A tryptophan lies on a helix of this target, a PH domain-containing protein from Hyphomicrobiales, at the site addressed by an antibody Fv. All structures and outcomes here are model predictions, and experiments might show something different.

Target: MSVRPGTERKVPEEQKMDLLERLGALHHALQLGATVEDTQAWMQALVAIRREVEADPASDRYDRETVDVMERKIAELVSEIVAGKAEPDFKPARTWVAALGAAVHRRRSAAAGNGGESGTKLN

Starting Fv: VH: EVQLVQSGAEVKKPGASVKVSCKASGYTFTSYSMHWVRQAPGQGLEWIGYINPYNGGTTYRRKFQGRVTMTADTSTSTVYMELSSLRSEDTAVYYCARDNYELGILGVFAYWGQGTLVTVSS VL: DVQVTQSPSSLSASVGDRVTITCRSSQSLSYNFDVNFLSWYLHKPGKAPQLLIYEADDRASGVPDRFSGSGSGTDFTLTISSLQPEDFATYYCQQSNGTPVTFGQGTKVEIK

Backbone model:
């Protein structure tokens, strides 16, 4: 079993958000019209995403480097929004969120097809 | 402006090793990964691997695993690729190429070195 | 490993012709977020490759607008709308949906 993201214990079943769902929600949120207030939610999502990637023993160097770049691009976008730039550039941040999502998806697909047995060694 | 300048052509015998250098300038060296790509005569482009100069981490294509070593010297902003146990099939032009984070994904190469011809012949 | 295959391997065309080159991937290069991990390069003998297109349809800086890319999933196309004398070269598609990064076998465009 991969390490678990977050630790919200109050709502055990419905609260566990999968990494791909977190990335999808973040990708959706990174769009024109976002406000300074929205950026706090993005930063919280980044903390959770990094924790999940670092805790997953199946993560490779590509995944970790992708998280590094994704965080940098979102920080750059946040700076533009906070500075009041009329048209912040959302594309780099959105692209790197998608790159991480693709990497996670590919890794899960390879594990299901090659290793066969979803995070176990017995099969 | 971004520049990648590679070492000169090499002629080697089978079984030897070659070490090609790529000196970077015009950007923060440790902020971008450096890839190596080769082209053998009459063949297409073949990716070899990359190094992250910030921490020295590397990823190599499986066919080169065990024969290739990439290193980075941050004091001179230079990446090296060493290929050992050379064979005639390793005759190629070897390019360094900088990853372009500004274009939003790993593996997009807007900046390339001029190429280094390595000839392996008996 | 993801393989990409180009078609045709070579073609001859006249200045002013519209040229299309296709690239087919063994796996989807698209993700739910409308990102395509596919780039196109131009390569002339004795010179380093030149990036033309990234993310399937975004032109690199300084690339003339006669070059356009399209496609998604496993099928991608590079179009040169009006071939110029400087456009004869070998063109490569390249996927970067993880490692290893792989290139197509190339398409040589020759001017008649």
């Amino acid at each position: 079993m991969s390490v678990r993201p977050g630790t919200e214990r109050k709502v055990p079943e419905e609260q566990k958000m999968d990494l791909l769902e977190r990335l999808g929600a973040l990708h959706h949120a990174l769009q024109l019209g976002a406000t300074v207030e929205d950026t706090q939610a993005w930063m919280q999502a980044l903390v959770a995403i990094r924790r999940e990637v670092e805790a997953d023993p199946a993560s490779d160097r590509y995944d970790r480097e992708t998280v590094d770049v994704m965080e940098r691009k979102i920080a750059e976008l946040v700076s533009e929004i906070v500075a009041g730039k009329a048209e912040p550039d959302f594309k780099p941040a959105r692209t790197w969120v998608a790159a991480l999502g693709a990497a996670v998806h590919r890794r899960r697909s390879a594990a299901a097809g090659n290793g066969g047995e979803s995070g176990t060694k017995l099969n | 402006e971004v520049q990648l300048v590679q070492s000169g052509a090499e002629v080697k015998k089978p079984g030897a090793s070659v070490k090609v250098s790529c000196k970077a300038s015009g950007y923060t060296f440790t902020s971008y990964s450096m890839h190596w790509v080769r082209q053998a005569p009459g063949q297409g482009l073949e990716w070899i691997g990359y190094i992250n100069p910030y921490n020295g981490g590397t990823t190599y294509r499986r066919k080169f695993q065990g024969r290739v070593t990439m290193t980075a010297d941050t004091s001179t902003s230079t990446v090296y690729m060493e290929l050992s146990s050379l064979r005639s099939e390793d005759t190629a032009v070897y390019y360094c190429a900088r990853d372009n984070y500004e274009l939003g994904i790993l593996g997009v190469f807007a900046y390339w070195g001029q190429g280094t011809l390595v000839t392996v012949s008996s | 490993d993801v393989q990409v295959t180009q078609s045709p391997s070579s073609l001859s065309a006249s200045v002013g012709d519209r040229v299309t080159i296709t690239c087919r991937s063994s796996q989807s290069l698209s993700y739910n977020f409308d990102v395509n991990f596919l780039s196109w390069y131009l390569h002339k003998p004795g010179k380093a490759p030149q990036l033309l297109i990234y993310e399937a349809d975004d032109r690199a800086s300084g690339v003339p607008d006669r070059f356009s890319g399209s496609g998604s999933g496993t099928d991608f196309t590079l179009t040169i709308s009006s071939l110029q004398p400087e456009d004869f070269a070998t063109y490569y598609c390249q996927q970067s949906n993880g490692t290893p990064v792989t290139f197509g076998q190339g398409t040589k465009v020759e001017i008649k």

HC and LC mark the binder's heavy and light chains, each numbered sequentially; residues without either mark belong to the target.

Problem: HC Tyr50 hydrogen-bonds to Glu65, and LC Phe37 rests on Ala98, Ala99 and Ala102. What follows from HC Tyr50 to Ile with LC Phe37 to Met?

Solution: Predicted affinity decreases, and no reliable pose emerges. Lost aromatic packing may be responsible, but neither substitution is isolated.

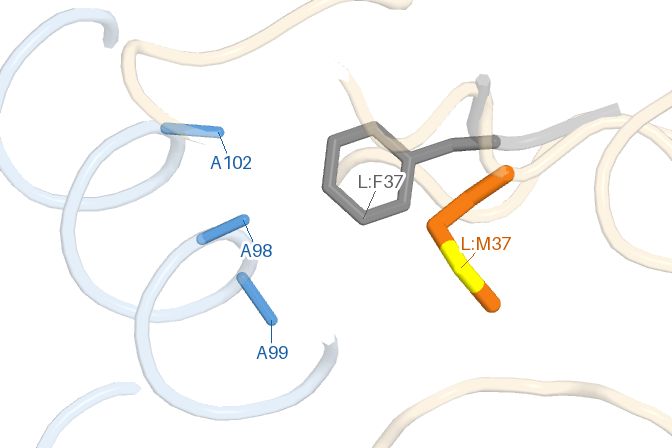
LC Phe37 to Met, overlaid on the earlier pose, shows the old side chain gray, the new orange, and target Ala98, Ala99 and Ala102 blue. These views use one predicted model apiece and draw its polar contacts as dashes; the text counts only contacts that most of the models share.

Problem: HC Gly57 grazes Arg61. What if HC Gly57 to Ala accompanies LC Phe37 to Met, over those same alanines?

Solution: This design is expected to be a weaker binder than the start, and its placement is uncertain. The shared methionine is a suspect, though never tested alone.

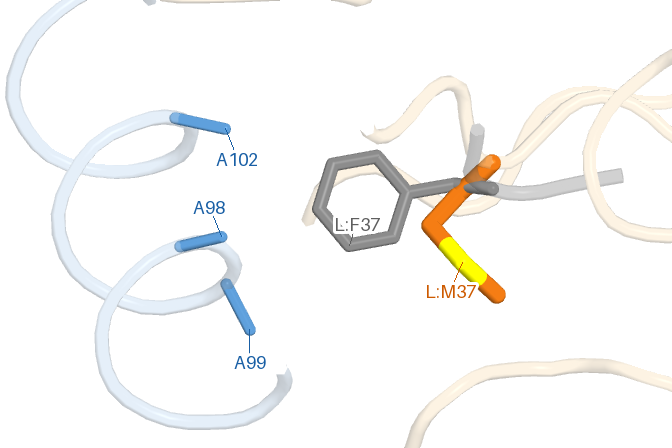
LC Phe37 to Met is shown with Ala98, Ala99 and Ala102.

Problem: HC Leu106 lies against Tyr62 and Trp96. How does HC Leu106 to Asn fare?

Solution: It is predicted to destabilize the complex. There is no dependable structure, but a polar amide probably suits these aromatic rings less than leucine does.

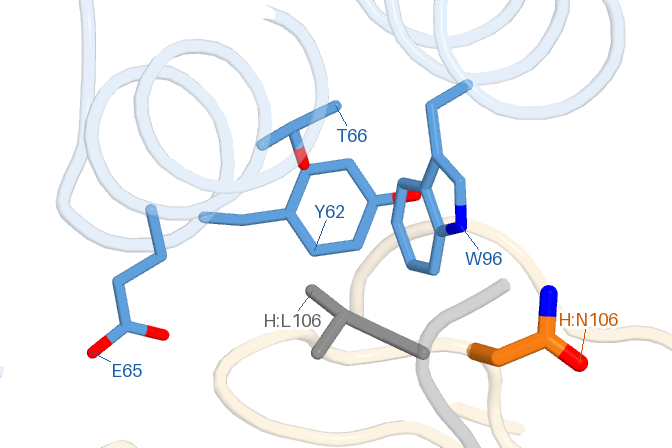
HC Leu106 to Asn appears beside Tyr62 and Trp96.

Problem: LC Tyr31 contacts Gly101, Ala102 and His105, hydrogen-bonding to the Gly101 backbone. What does LC Tyr31 to Arg do?

Solution: Predicted affinity is about the same. Arginine keeps the His105 contact, and the pose shifts, bringing HC Ile105 onto Tyr62 and LC Phe33 onto Gly101. These gains may offset lost packing.

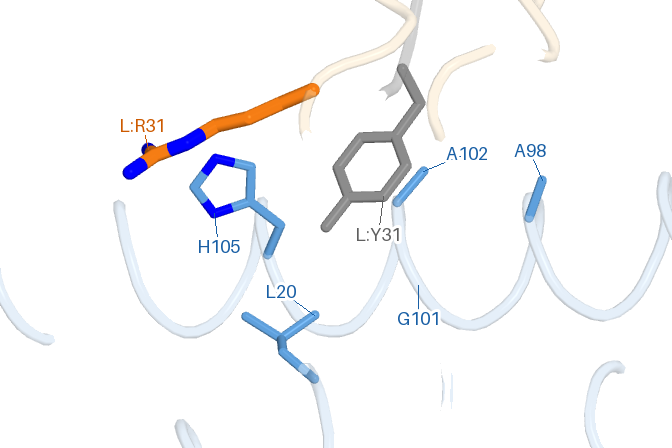
LC Tyr31 to Arg is drawn with Gly101, Ala102 and His105.

Problem: HC Tyr101 sits against Val69 and Trp96. What happens with HC Tyr101 to Arg?

Solution: Predicted affinity is lower, with no trustworthy pose. Arginine plausibly sacrifices ring packing while bringing positive charge near Arg72 and Lys73.

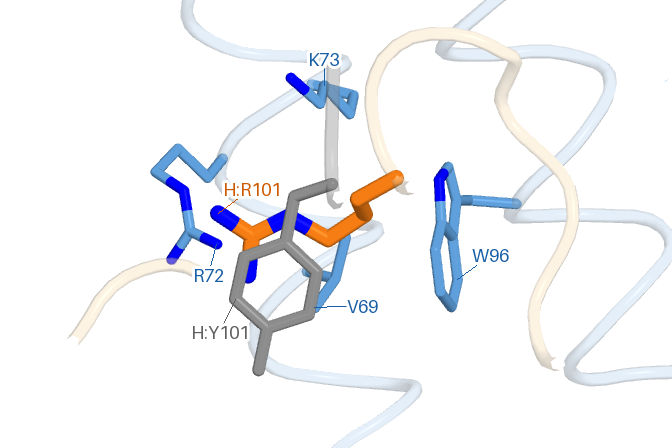
HC Tyr101 to Arg appears with Val69, Arg72, Lys73 and Trp96.

Problem: HC Gly104 brushes Thr95 and Trp96. What is the effect of HC Gly104 to Ile?

Solution: A weaker binder is expected, so the start remains the best design so far. The pose is unresolved; the loop may need glycine's small size or backbone freedom.

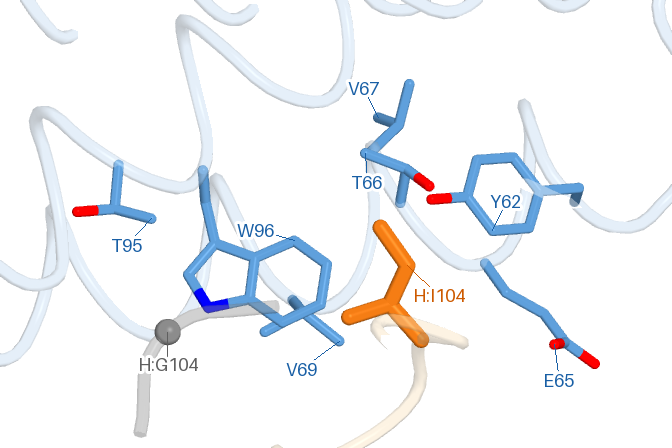
HC Gly104 to Ile is overlaid on the earlier pose near Tyr62, Thr95 and Trp96.

Problem: HC Asn55 makes no consistent target contact. What comes of HC Asn55 to Asp?

Solution: Predicted affinity increases greatly, and this becomes the best design so far. Aspartate forms a salt bridge with Arg61, the likely source of the gain. The pose also shifts, adding backbone hydrogen bonds from HC Ser31 to Arg72 and HC Tyr101 to Trp96, while LC Glu55 loses its bridge to Lys91.

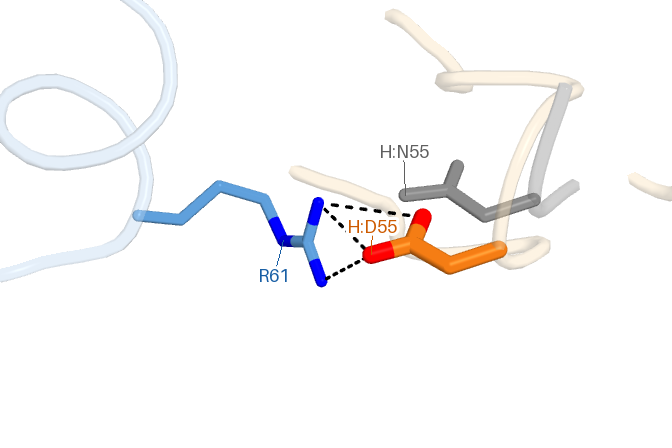
HC Asn55 to Asp is shown with Arg61.

Problem: HC Gly104 now makes a backbone hydrogen bond with Trp96. How does HC Gly104 to Gln compare?

Solution: Predicted affinity decreases. Glutamine only skims Thr95 and Trp96, and the altered pose loses the HC Ser31 bond to Arg72. As with isoleucine, a side chain seems hard to accommodate here.

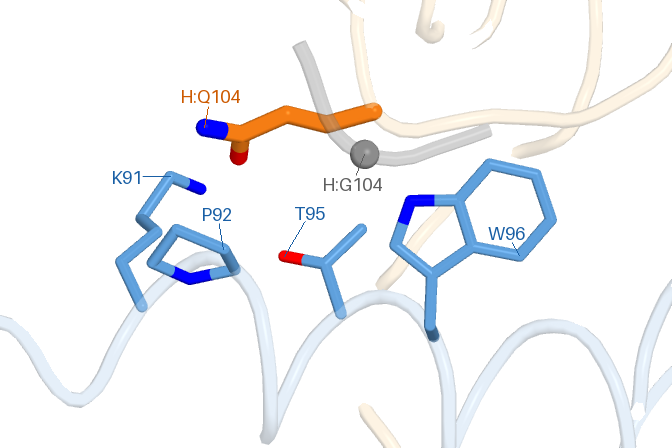
HC Gly104 to Gln appears beside Thr95 and Trp96.

Problem: HC Tyr32 lightly touches Arg72. What does HC Tyr32 to Gln do?

Solution: Predicted affinity hardly moves. Glutamine finds no lasting contact, suggesting a peripheral position.

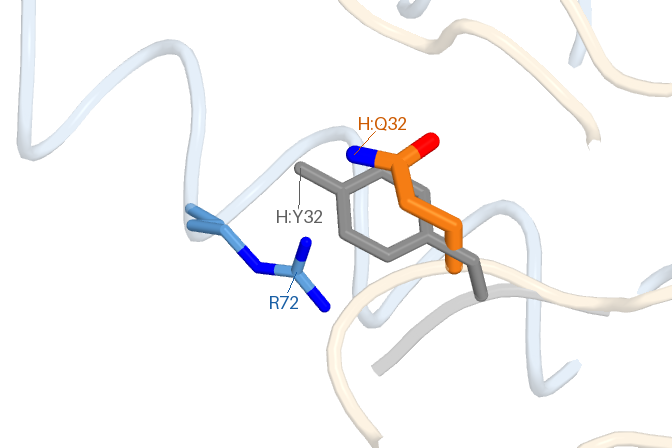
HC Tyr32 to Gln is drawn with Arg72.

Problem: HC Ile105 grazes Thr95 and Trp96. What follows from HC Ile105 to Pro?

Solution: This is expected to be a much stronger binder, and proline is carried forward. It touches Tyr62, Trp96 and Ala99 only lightly, but the pose shifts: HC Glu102 forms a salt bridge with Lys73 and LC Val2 meets Arg106, although HC Asp55 approaches the like-charged Glu65. Proline may hold the loop in a favorable shape.

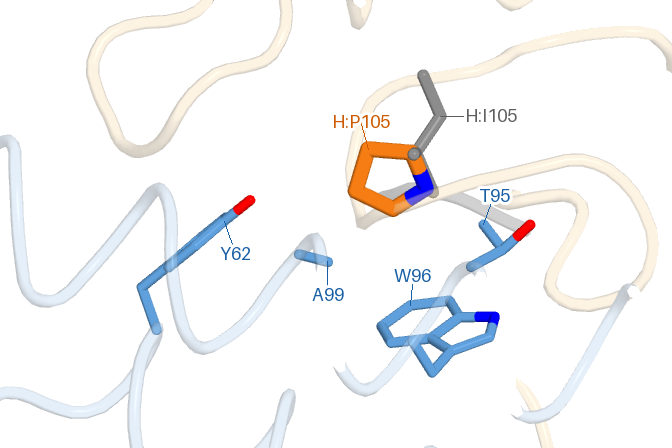
HC Ile105 to Pro appears with Tyr62, Thr95, Trp96 and Ala99.

Problem: HC Thr58 just reaches Arg61. How does HC Thr58 to Tyr fare?

Solution: Predicted affinity is essentially unchanged. The ring also only brushes Arg61, so its bulk apparently goes unused.

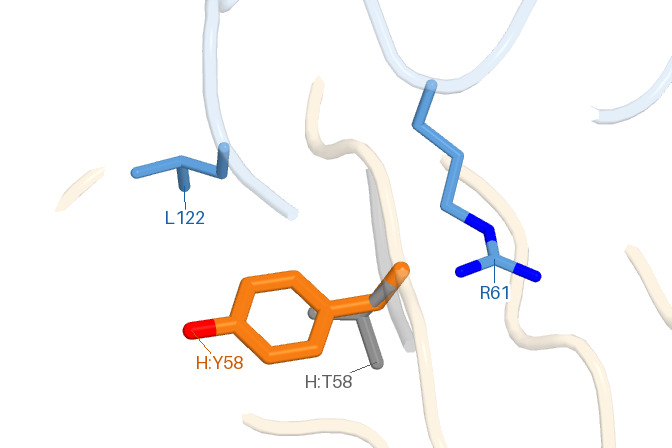
HC Thr58 to Tyr is shown with Arg61 and Leu122.

Problem: HC Tyr50 leans on Glu65. What happens with HC Tyr50 to Asn?

Solution: Similar affinity is predicted. Arg61 hydrogen-bonds to the asparagine and to HC Gly57, HC Thr58 and HC Thr59, but loses its bridge with HC Asp55, while HC Asn52 releases Glu65. The exchanges seem to cancel.

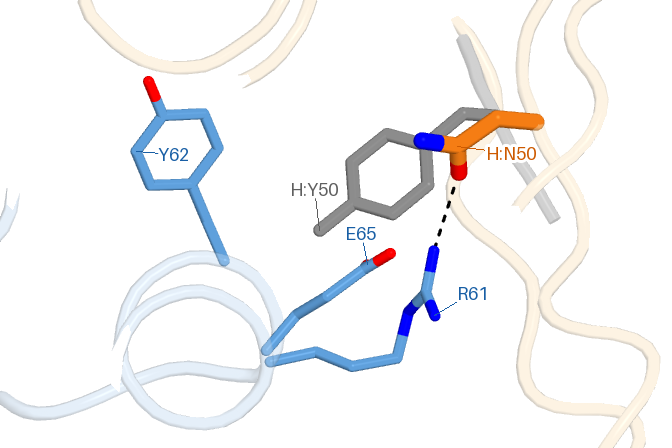
HC Tyr50 to Asn appears beside Arg61, Tyr62 and Glu65.

Problem: LC Gly98 makes backbone hydrogen bonds with Tyr62 and Arg106. What comes of LC Gly98 to Ile?

Solution: Predicted affinity stays level. Isoleucine settles against Ala103 and Arg107, perhaps compensating for the lost bonds.

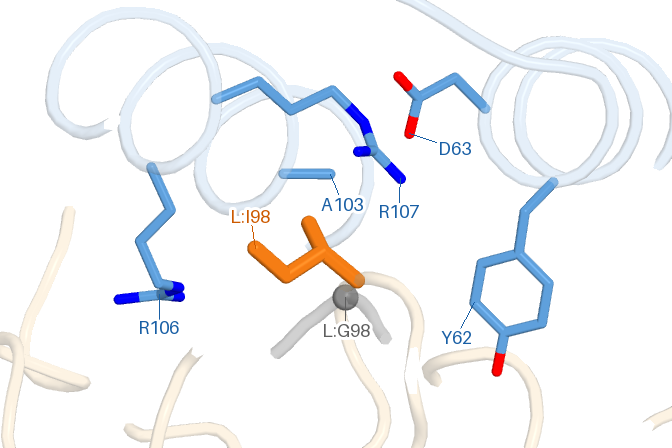
LC Gly98 to Ile is drawn with Tyr62, Ala103, Arg106 and Arg107.

Problem: LC Asn97, like LC Gly98, has a backbone hydrogen bond with Arg106. What do LC Asn97 to Asp and LC Gly98 to Thr do together?

Solution: A comparable binder is expected. Aspartate forms a salt bridge with Arg106, while threonine skims Tyr62 and Arg107. The charge pair may merely replace the backbone bonds.

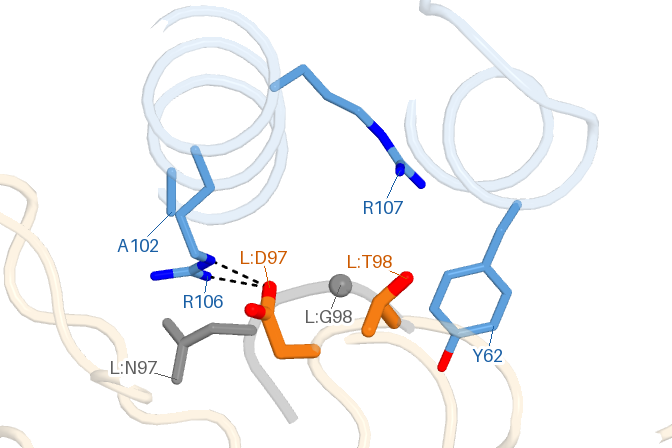
LC Asn97 to Asp and LC Gly98 to Thr appear with Tyr62, Arg106 and Arg107.

Problem: LC Ser96 has a backbone hydrogen bond with Tyr62; LC Thr99 has one with Arg106 and rests on Tyr62. What follows from LC Ser96 to Asn with LC Thr99 to Leu?

Solution: Predicted affinity is higher, and both substitutions are kept. Leucine lies against Tyr62 and Leu122, asparagine grazes Tyr62, and HC Pro105 closes onto Ala99. Added nonpolar packing may outweigh lost hydrogen bonds, including that between HC Gly104 and Trp96, but neither substitution can be credited alone.

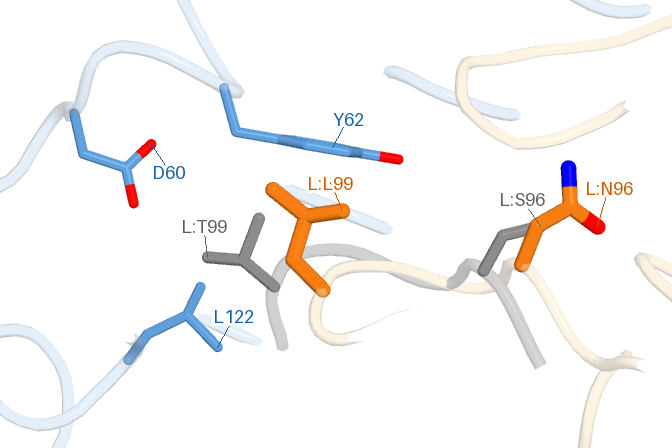
LC Ser96 to Asn and LC Thr99 to Leu are shown with Asp60, Tyr62 and Leu122.

Problem: HC Thr59 brushes Arg61 and Asn123. What does HC Thr59 to Trp do?

Solution: Predicted affinity holds steady, and threonine stays. Tryptophan scarcely reaches Leu122. Elsewhere LC Tyr31 meets Leu20 and LC Glu55 regains Lys91, so the contacts do not explain the flat result.

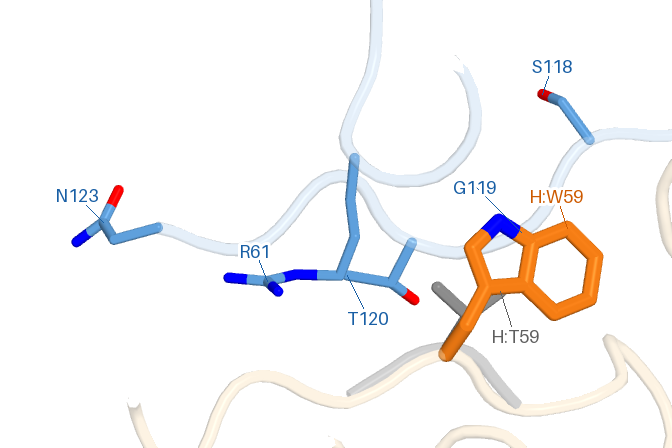
HC Thr59 to Trp appears with Arg61 and Asn123.

The best design overall combines HC Asn55 to Asp, HC Ile105 to Pro, LC Ser96 to Asn and LC Thr99 to Leu, and its predicted affinity is far higher than the start's.

Its sequence: VH: EVQLVQSGAEVKKPGASVKVSCKASGYTFTSYSMHWVRQAPGQGLEWIGYINPYDGGTTYRRKFQGRVTMTADTSTSTVYMELSSLRSEDTAVYYCARDNYELGPLGVFAYWGQGTLVTVSS VL: DVQVTQSPSSLSASVGDRVTITCRSSQSLSYNFDVNFLSWYLHKPGKAPQLLIYEADDRASGVPDRFSGSGSGTDFTLTISSLQPEDFATYYCQQNNGLPVTFGQGTKVEIK

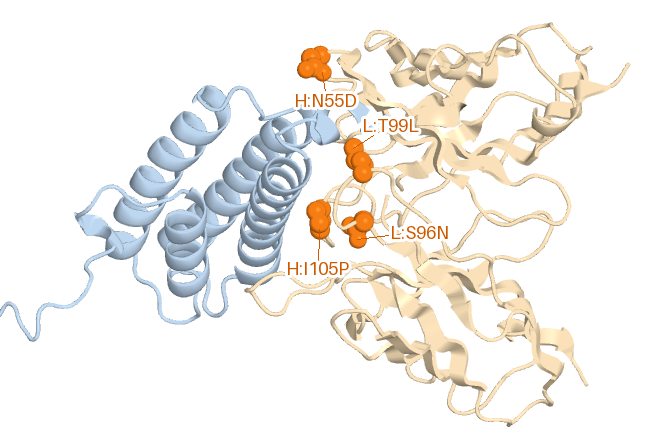
The whole complex shows the target pale blue, the binder pale orange, and side chains that differ from the start as orange spheres.

The predictions favor a nonpolar center: an aromatic HC Tyr101 against Val69 and Trp96, a rigid HC Pro105 over Trp96 and Ala99, and HC Leu106 on Tyr62, joined by LC Leu99, tested only alongside LC Asn96. LC Tyr31, LC Phe33, LC Val35 and LC Phe37 cover the alanine-rich helix, though the first tolerates arginine.

Around the rim, they favor acidic side chains facing basic ones, above all HC Asp55 at Arg61, with HC Glu102 at Lys73 and LC Asp58 at Lys91. Neutral hydrogen-bond donors, HC Tyr50 and HC Asn52, meet Glu65.

They disfavor bulk at HC Gly104, a positive charge replacing HC Tyr101, a polar amide replacing HC Leu106, and possibly loss of the LC Phe37 ring. Large aromatics in place of HC Thr58 or HC Thr59 bring no predicted gain.